Side-chain replacements in a minibinder against CspA_2

The target was the CspA_2 protein from Pseudomonadota, or possibly one domain of it: MAMGTVKFYNATKGFGFITPDNGGAEVFVHVSAVKNSGLGELSEGQKVQYDLEKGVSEKDSAVNLKRVS

The starting design was a helical minibinder of 94 residues: SNHVLSEEEKIEVRDLAYDVLETAYELVEEGGDDFDPKFIISIARFLVDDVKNLSAEIAEDLKKLVNIIKAGDKNVRQKALDLMSKIKKKLEAQ

The site lay on the target's strands, where F8, F15, F17 and F28 formed an aromatic patch. Around it stood target K7, N10, E58 and K59 in strands and K13, A25, E26, V56 and S57 in loops. The binder faced this surface with helices 1 and 2.

All structures here were computed rather than measured, so every effect on binding is a prediction. Each variant was made from the best design so far, the incumbent, and compared with it. Residues belong to the binder unless assigned to the target.

1. The first variant was F46→E/D49→G, both in helix 2. F46 had packed against target F17, F28 and K59, while D49 only grazed target S57 and K59. Given these replacements, the binder was predicted to bind far worse, and the starting design stayed. No reliable bound arrangement emerged. A carboxylate is costly to bury against aromatic rings, which suggested position 46 as the cause, although this pair alone could not establish it.

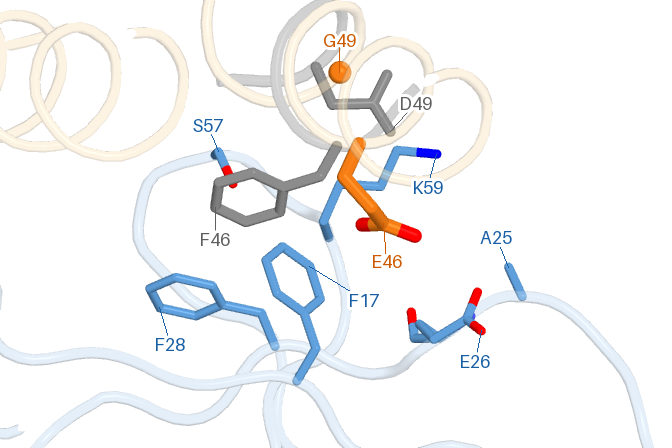
Close-up of F46→E/D49→G near target F17, F28, S57 and K59, with old side chains in gray, new ones in orange and target residues in blue. Dashes in these pictures mark polar contacts in a single prediction; the text counts only contacts that most of the models share.

2. D19→S/T23→M altered helix 1, where D19 had brushed target F15 and T23 had rested on target F8 and F15. The pair yielded a binder with about the same predicted grip and was not kept. M23 reached target F17 as well, and S19 lightly touched target K13 and F15. The longer side chain at 23 evidently fitted, but its added reach brought no net gain in this pairing.

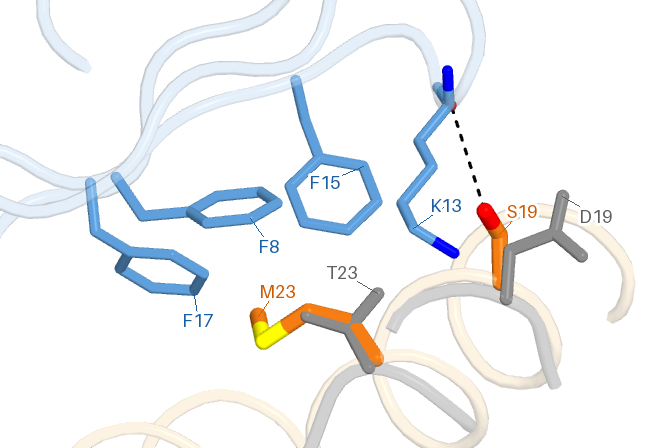
Close-up of T23→M/D19→S with target F8, K13, F15 and F17.

3. D49→G was next made alone, removing the aspartate that skimmed target S57 and K59. The variant performed better in the prediction and became the incumbent. G49 remained at the margin of the same residues, while K38 gained a salt bridge to target E26. Removing a charged side chain may have let helix 2 settle more favorably. The result also pointed to F46→E as the harmful replacement in variant 1.

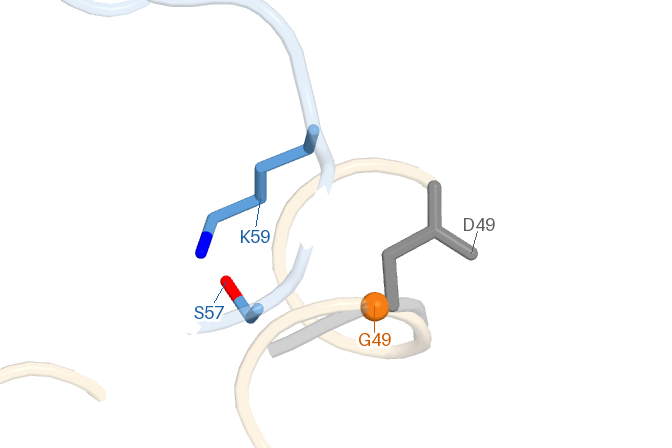
Close-up of D49→G beside target S57 and K59.

4. F46→K put a flexible, positively charged side chain in place of the ring lying on target F17, F28 and K59. The variant was expected to associate far less readily than the incumbent and was discarded. K46 retained only target F28. The K38 salt bridge, the hydrogen bond from S42 to the backbone of target E26, and the packing of D50 on target K59 all disappeared. The ring apparently seated the whole helix, a task to which neither charge seemed suited.

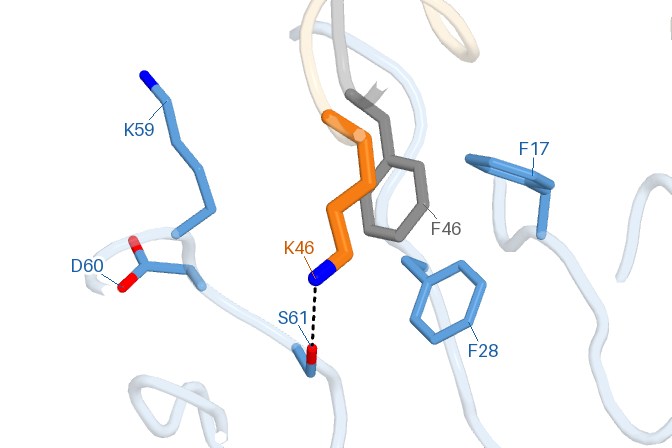
Close-up of F46→K with target F17, F28 and K59.

5. K38→R exchanged the helix 2 lysine paired with target E26 for another basic residue. With arginine there, the binder was predicted to bind worse, so lysine stayed. R38 made no lasting contact with the target. Charge alone was therefore insufficient; the longer side chain and its flat guanidinium group may have fitted this edge poorly.

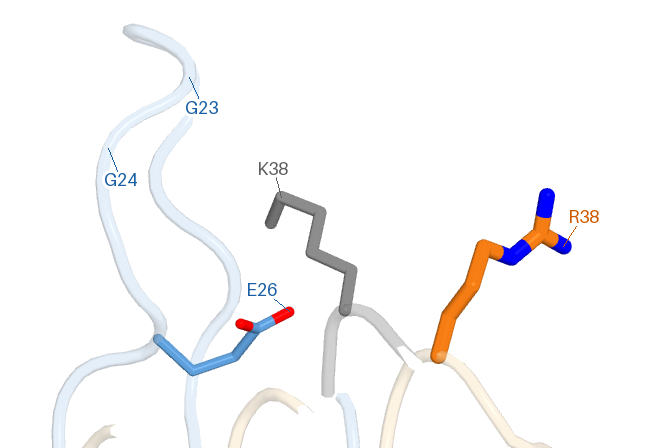
Close-up of K38→R near target G23, G24 and E26.

6. K38→H/F39→L/G49→T changed three positions in helix 2. K38 had paired with target E26, F39 had packed against target K7, F8, F17 and E26, and G49 had lain just within reach of target S57 and K59. The computed grip was far weaker, and the variant was dropped. It could not be placed on the target with confidence. Losing the broad F39 ring was a plausible cause, but the shorter, mostly neutral histidine and the branched threonine could also have contributed.

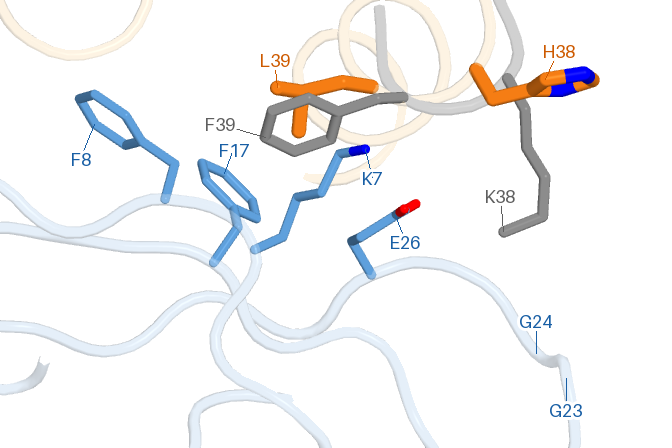
Close-up of F39→L and K38→H with target K7, F8, F17 and E26.

7. V20→M/T23→F/G49→S enlarged three side chains. In helix 1, V20 had covered target F15 and F17, and T23 target F8 and F15; G49 had hardly met the target. The modelled variant performed worse and was set aside. M20 extended to target F28, F23 kept the threonine's partners, and S49 grazed target S57 and E58. However, L16 shifted from target F28 to F15, F39 left target F8, and S42 lost its bond to the backbone of target E26. The combined bulk seemed to displace existing contacts.

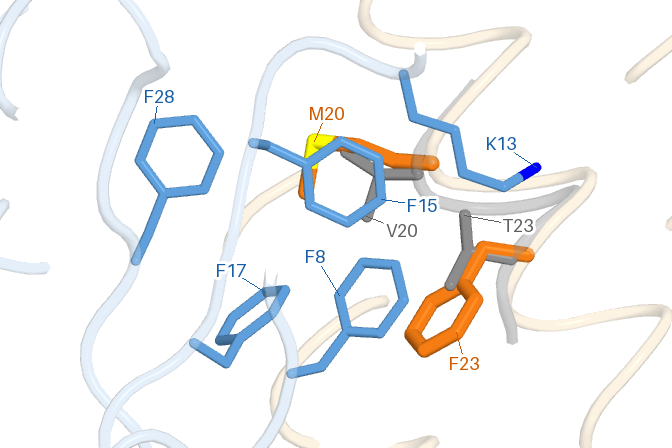
Close-up of V20→M and T23→F with target F8, F15, F17 and F28.

8. S42→N replaced a helix 2 serine that packed against target E26 and hydrogen-bonded to it, backbone included. The variant was predicted to associate less readily and was not retained. N42 still bonded to target E26 and now leaned on target A25, but the backbone bond was gone. So were the salt bridges from K38 to target E26 and from D50 to target K59. A small hydroxyl probably allowed a closer approach than the amide did.

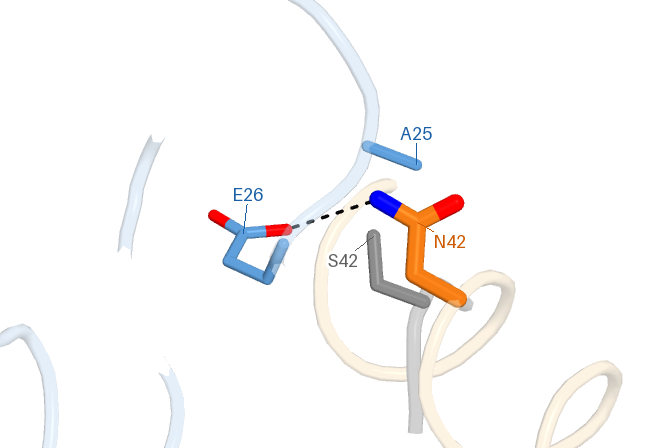
Close-up of S42→N beside target A25 and E26.

9. T23→S/D50→L changed one residue in each binding helix. T23 had packed on target F8 and F15, and D50 had lain against target K59 in a salt bridge. So altered, the binder was expected to bind better, and it became the incumbent. S23 kept both aromatic partners and added a hydrogen bond to target K13, L50 packed on target S57, and L27 reached target F8. The new contacts apparently outweighed the lost salt bridges of D50 and K38, although neither replacement could be credited separately.

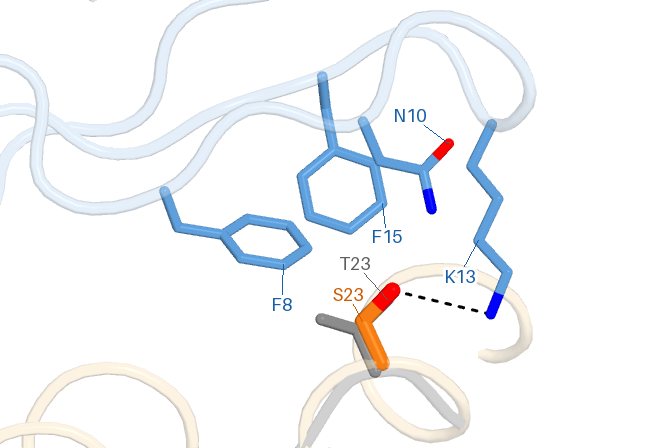
Close-up of T23→S with target F8, N10, K13 and F15.

10. V20→L/D36→G enlarged the valine on target F15 and F17 and removed a loop aspartate that paired with target K7. The result was a far weaker predicted grip, and the incumbent stood. L20 added target F28, but G36 offered no contact, S23 left target F8, and S42 lost a hydrogen bond to target E26. Crowding at position 20 would agree with variant 7, though the missing salt bridge or a looser loop could equally have been responsible.

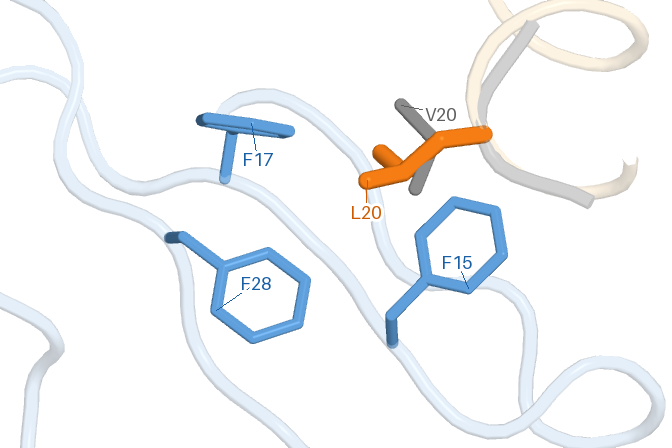
Close-up of V20→L with target F15, F17 and F28.

11. D19→Y introduced a large ring where aspartate had lightly touched target K13 and F15. The variant performed worse in the model and was rejected. Y19 engaged those residues no more closely. L50 gained target V56, but L27 lost target F8, and S1 lost a backbone hydrogen bond to target E58. Since serine had been tolerated here in variant 2, bulk seemed a likelier problem than loss of charge.

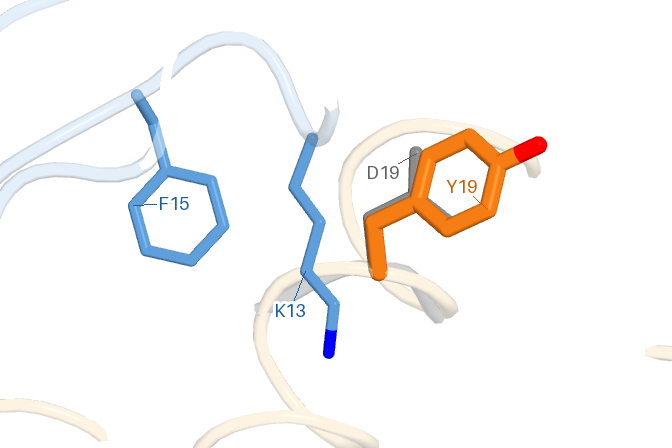
Close-up of D19→Y beside target K13 and F15.

12. L16→E/D19→E/L27→S ran along helix 1. L16 had packed on target F28, D19 had skirted target K13 and F15, and L27 had packed on target F8. Predicted association fell sharply, and none of these was kept. E16 scarcely reached target F28, E19 stayed peripheral, and S27 made no steady contact. V20 also left target F17, while E22 and S23 lost their polar links to target K13. Making both leucines polar probably removed much of the helix's nonpolar footing.

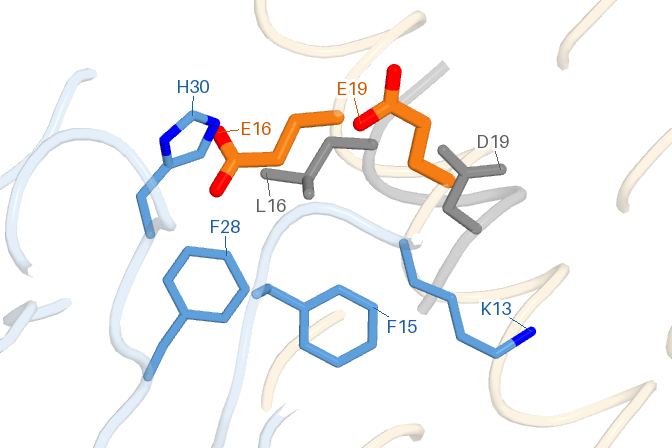
Close-up of L16→E and D19→E with target K13, F15 and F28.

13. H3→M/D36→L/F46→L involved a loop histidine that grazed target V56 and E58, the aspartate paired with target K7, and the ring on target F17, F28 and K59. With all three replacements, the binder was predicted to bind far worse, leaving the incumbent in place. L46 kept the ring's partners and M3 brushed target V56, but L36 made no contact. V20 again lost target F17, and E22 and S23 lost their links to target K13. The forfeited salt bridge, poorer filling by leucine at 46, or both may have unsettled the interface.

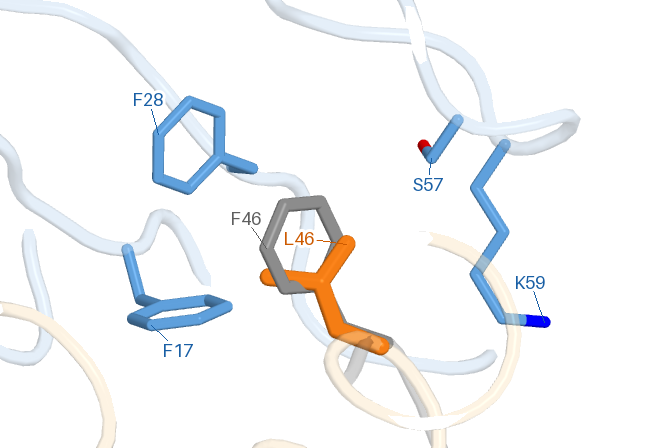
Close-up of F46→L with target F17, F28, S57 and K59.

14. V4→I/D34→G changed two loop residues, neither in steady contact with the target. This yielded a binder whose computed grip was about as firm as the incumbent's, and it was not adopted. The new residues also stayed clear of the target, consistent with the absence of an effect.

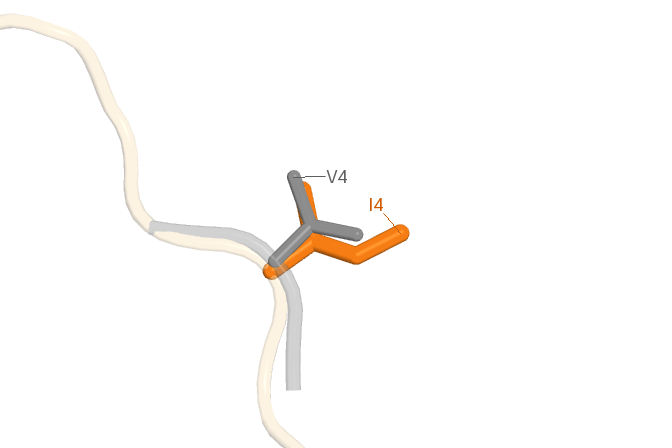
Close-up of V4→I, with no target residue near enough to be drawn.

15. L16→F/V20→A enlarged the helix 1 residue on target F28 and shrank its neighbor on target F15 and F17. The variant was predicted to perform far worse and was abandoned. No dependable complex was obtained. Alanine may have left a hollow over the target's rings, or phenylalanine may have been too large; the two effects could not be separated.

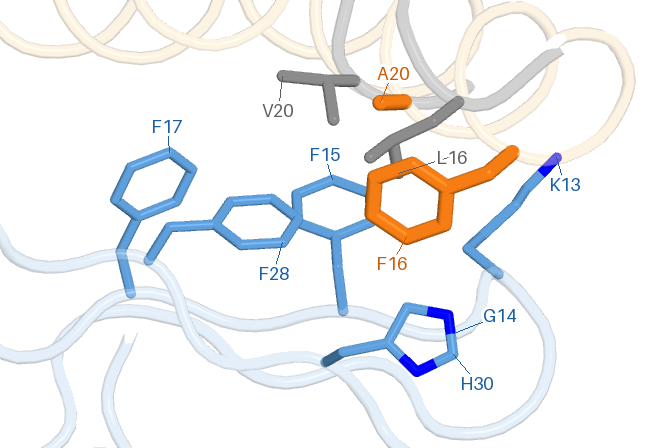
Close-up of L16→F/V20→A with target F15, F17 and F28.

16. L83→M replaced a helix 4 leucine that had no regular contact with the target. The variant was expected to associate about as readily as the incumbent, which was retained. M83 likewise made none, and an exchange between nonpolar residues of similar size presumably disturbed little.

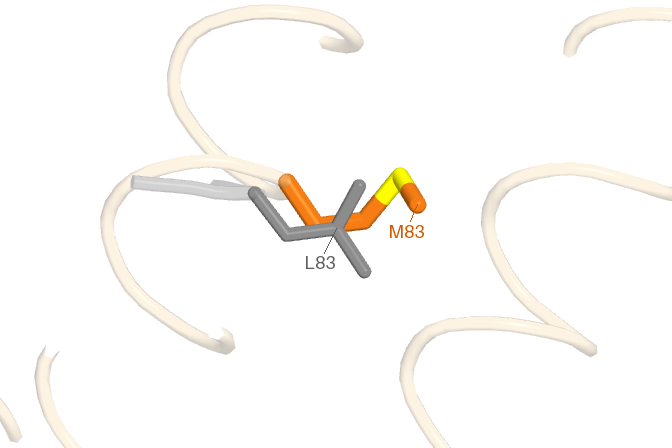
Close-up of L83→M, with no target residue within drawing range.

17. S23→T/F46→W/M84→I changed two interface residues and one in helix 4. S23 had packed on target F8 and F15 and bonded to target K13, F46 had covered target F17, F28 and K59, and M84 had made no steady contact. The binder was predicted to bind worse, and the replacements were dropped. T23 packed against target K13 without the hydrogen bond, W46 kept the same partners, and I84 remained out of contact. L50 gained a backbone hydrogen bond to target S57, but E22, S42 and I43 lost interactions with target K13, E26 and F17, respectively. Extra bulk at 23 or 46 may have held the helices off the surface.

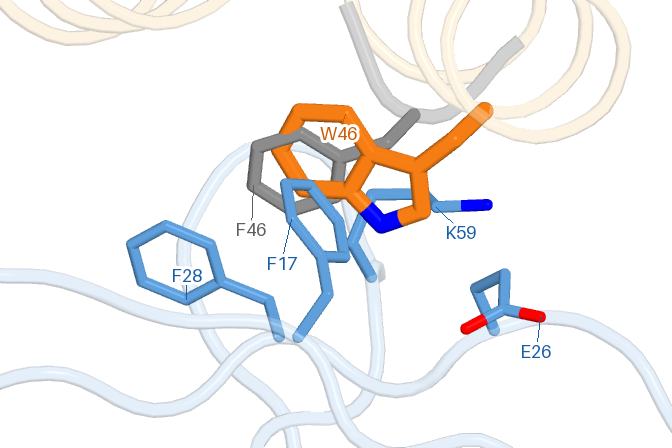
Close-up of F46→W with target F17, E26, F28 and K59.

18. H3→R replaced the loop histidine at the fringe of target V56 and E58. The modelled grip was essentially unchanged, and histidine stayed. R3 formed no steady contact, even with the acidic target E58, suggesting that this position contributed little.

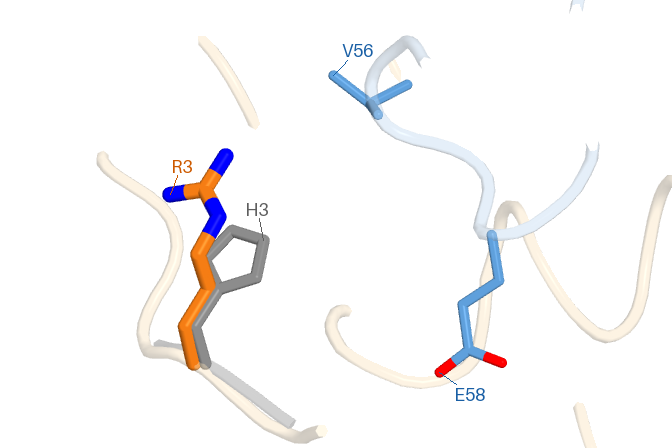
Close-up of H3→R near target V56 and E58.

19. V4→I/D82→N/K88→L changed a loop valine and two charged residues in helix 4, none in steady contact with the target. The variant performed better in the prediction and became the incumbent. The new residues made no target contacts either, while S23 ceased packing on target F15 and S42 on target E26. The contacts did not explain the gain. Because V4→I had made no evident difference alongside D34→G, an indirect effect from helix 4 was possible, but unproven.

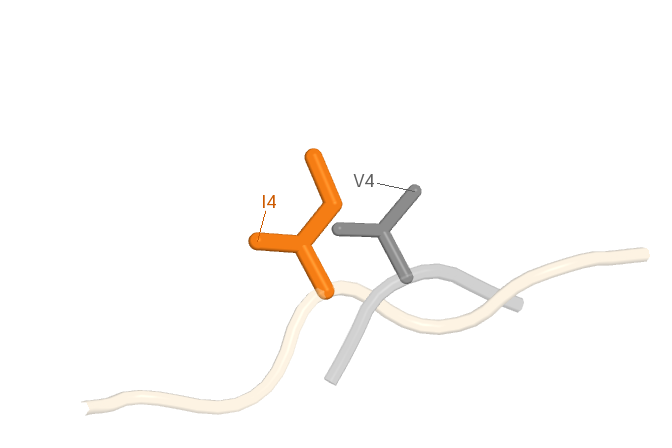
Close-up of V4→I, with no target residue close enough to appear.

Variant 19 was the best design overall. It carried V4→I/T23→S/D49→G/D50→L/D82→N/K88→L, had a confidently modelled interface, and was predicted to bind far better than the starting design.

Its sequence was: SNHILSEEEKIEVRDLAYDVLESAYELVEEGGDDFDPKFIISIARFLVGLVKNLSAEIAEDLKKLVNIIKAGDKNVRQKALNLMSKILKKLEAQ

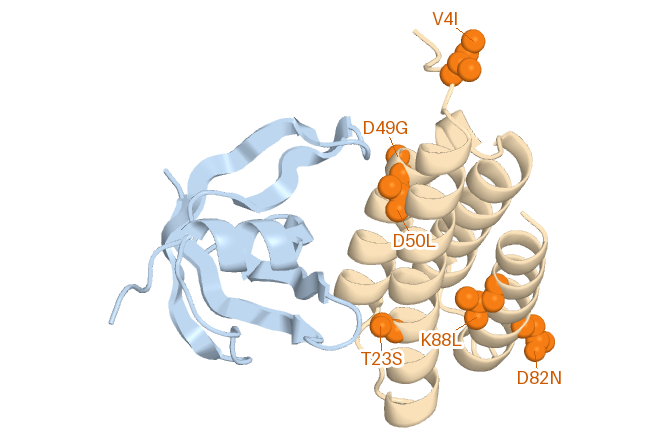
The whole final complex, with the target in pale blue, the binder in pale orange and side chains that differ from the start as orange spheres.

For this target, the predictions favored a closely fitted nonpolar cover over the aromatic patch. F46 lay on target F17 and F28, F39 on target F8 and F17, V20 on target F15 and F17, L16 on target F28, and I43 on target F17. The evidence was strongest for phenylalanine at 46, where charge was heavily penalized. Leucine or tryptophan at 46, and every replacement at 16, 20 or 39, also accompanied predicted losses, though always in combination with other changes.

Around that core, the predictions favored small side chains and well-placed polar partners: serine at 42 bonding to target E26, glycine at 49, and serine at 23 bonding to target K13, the last adopted together with leucine at 50 against the target's V56–S57 loop. The final model also paired binder E22 and E26 with target K13, D36 with target K7, and K52 with target E58. Both variants lacking D36 fared far worse, although neither isolated it, whereas the salt bridges of K38 and D50 could be given up. The changes to avoid, by these predictions, were charge over the target's rings, a large ring at 19, an amide at 42 and arginine at 38.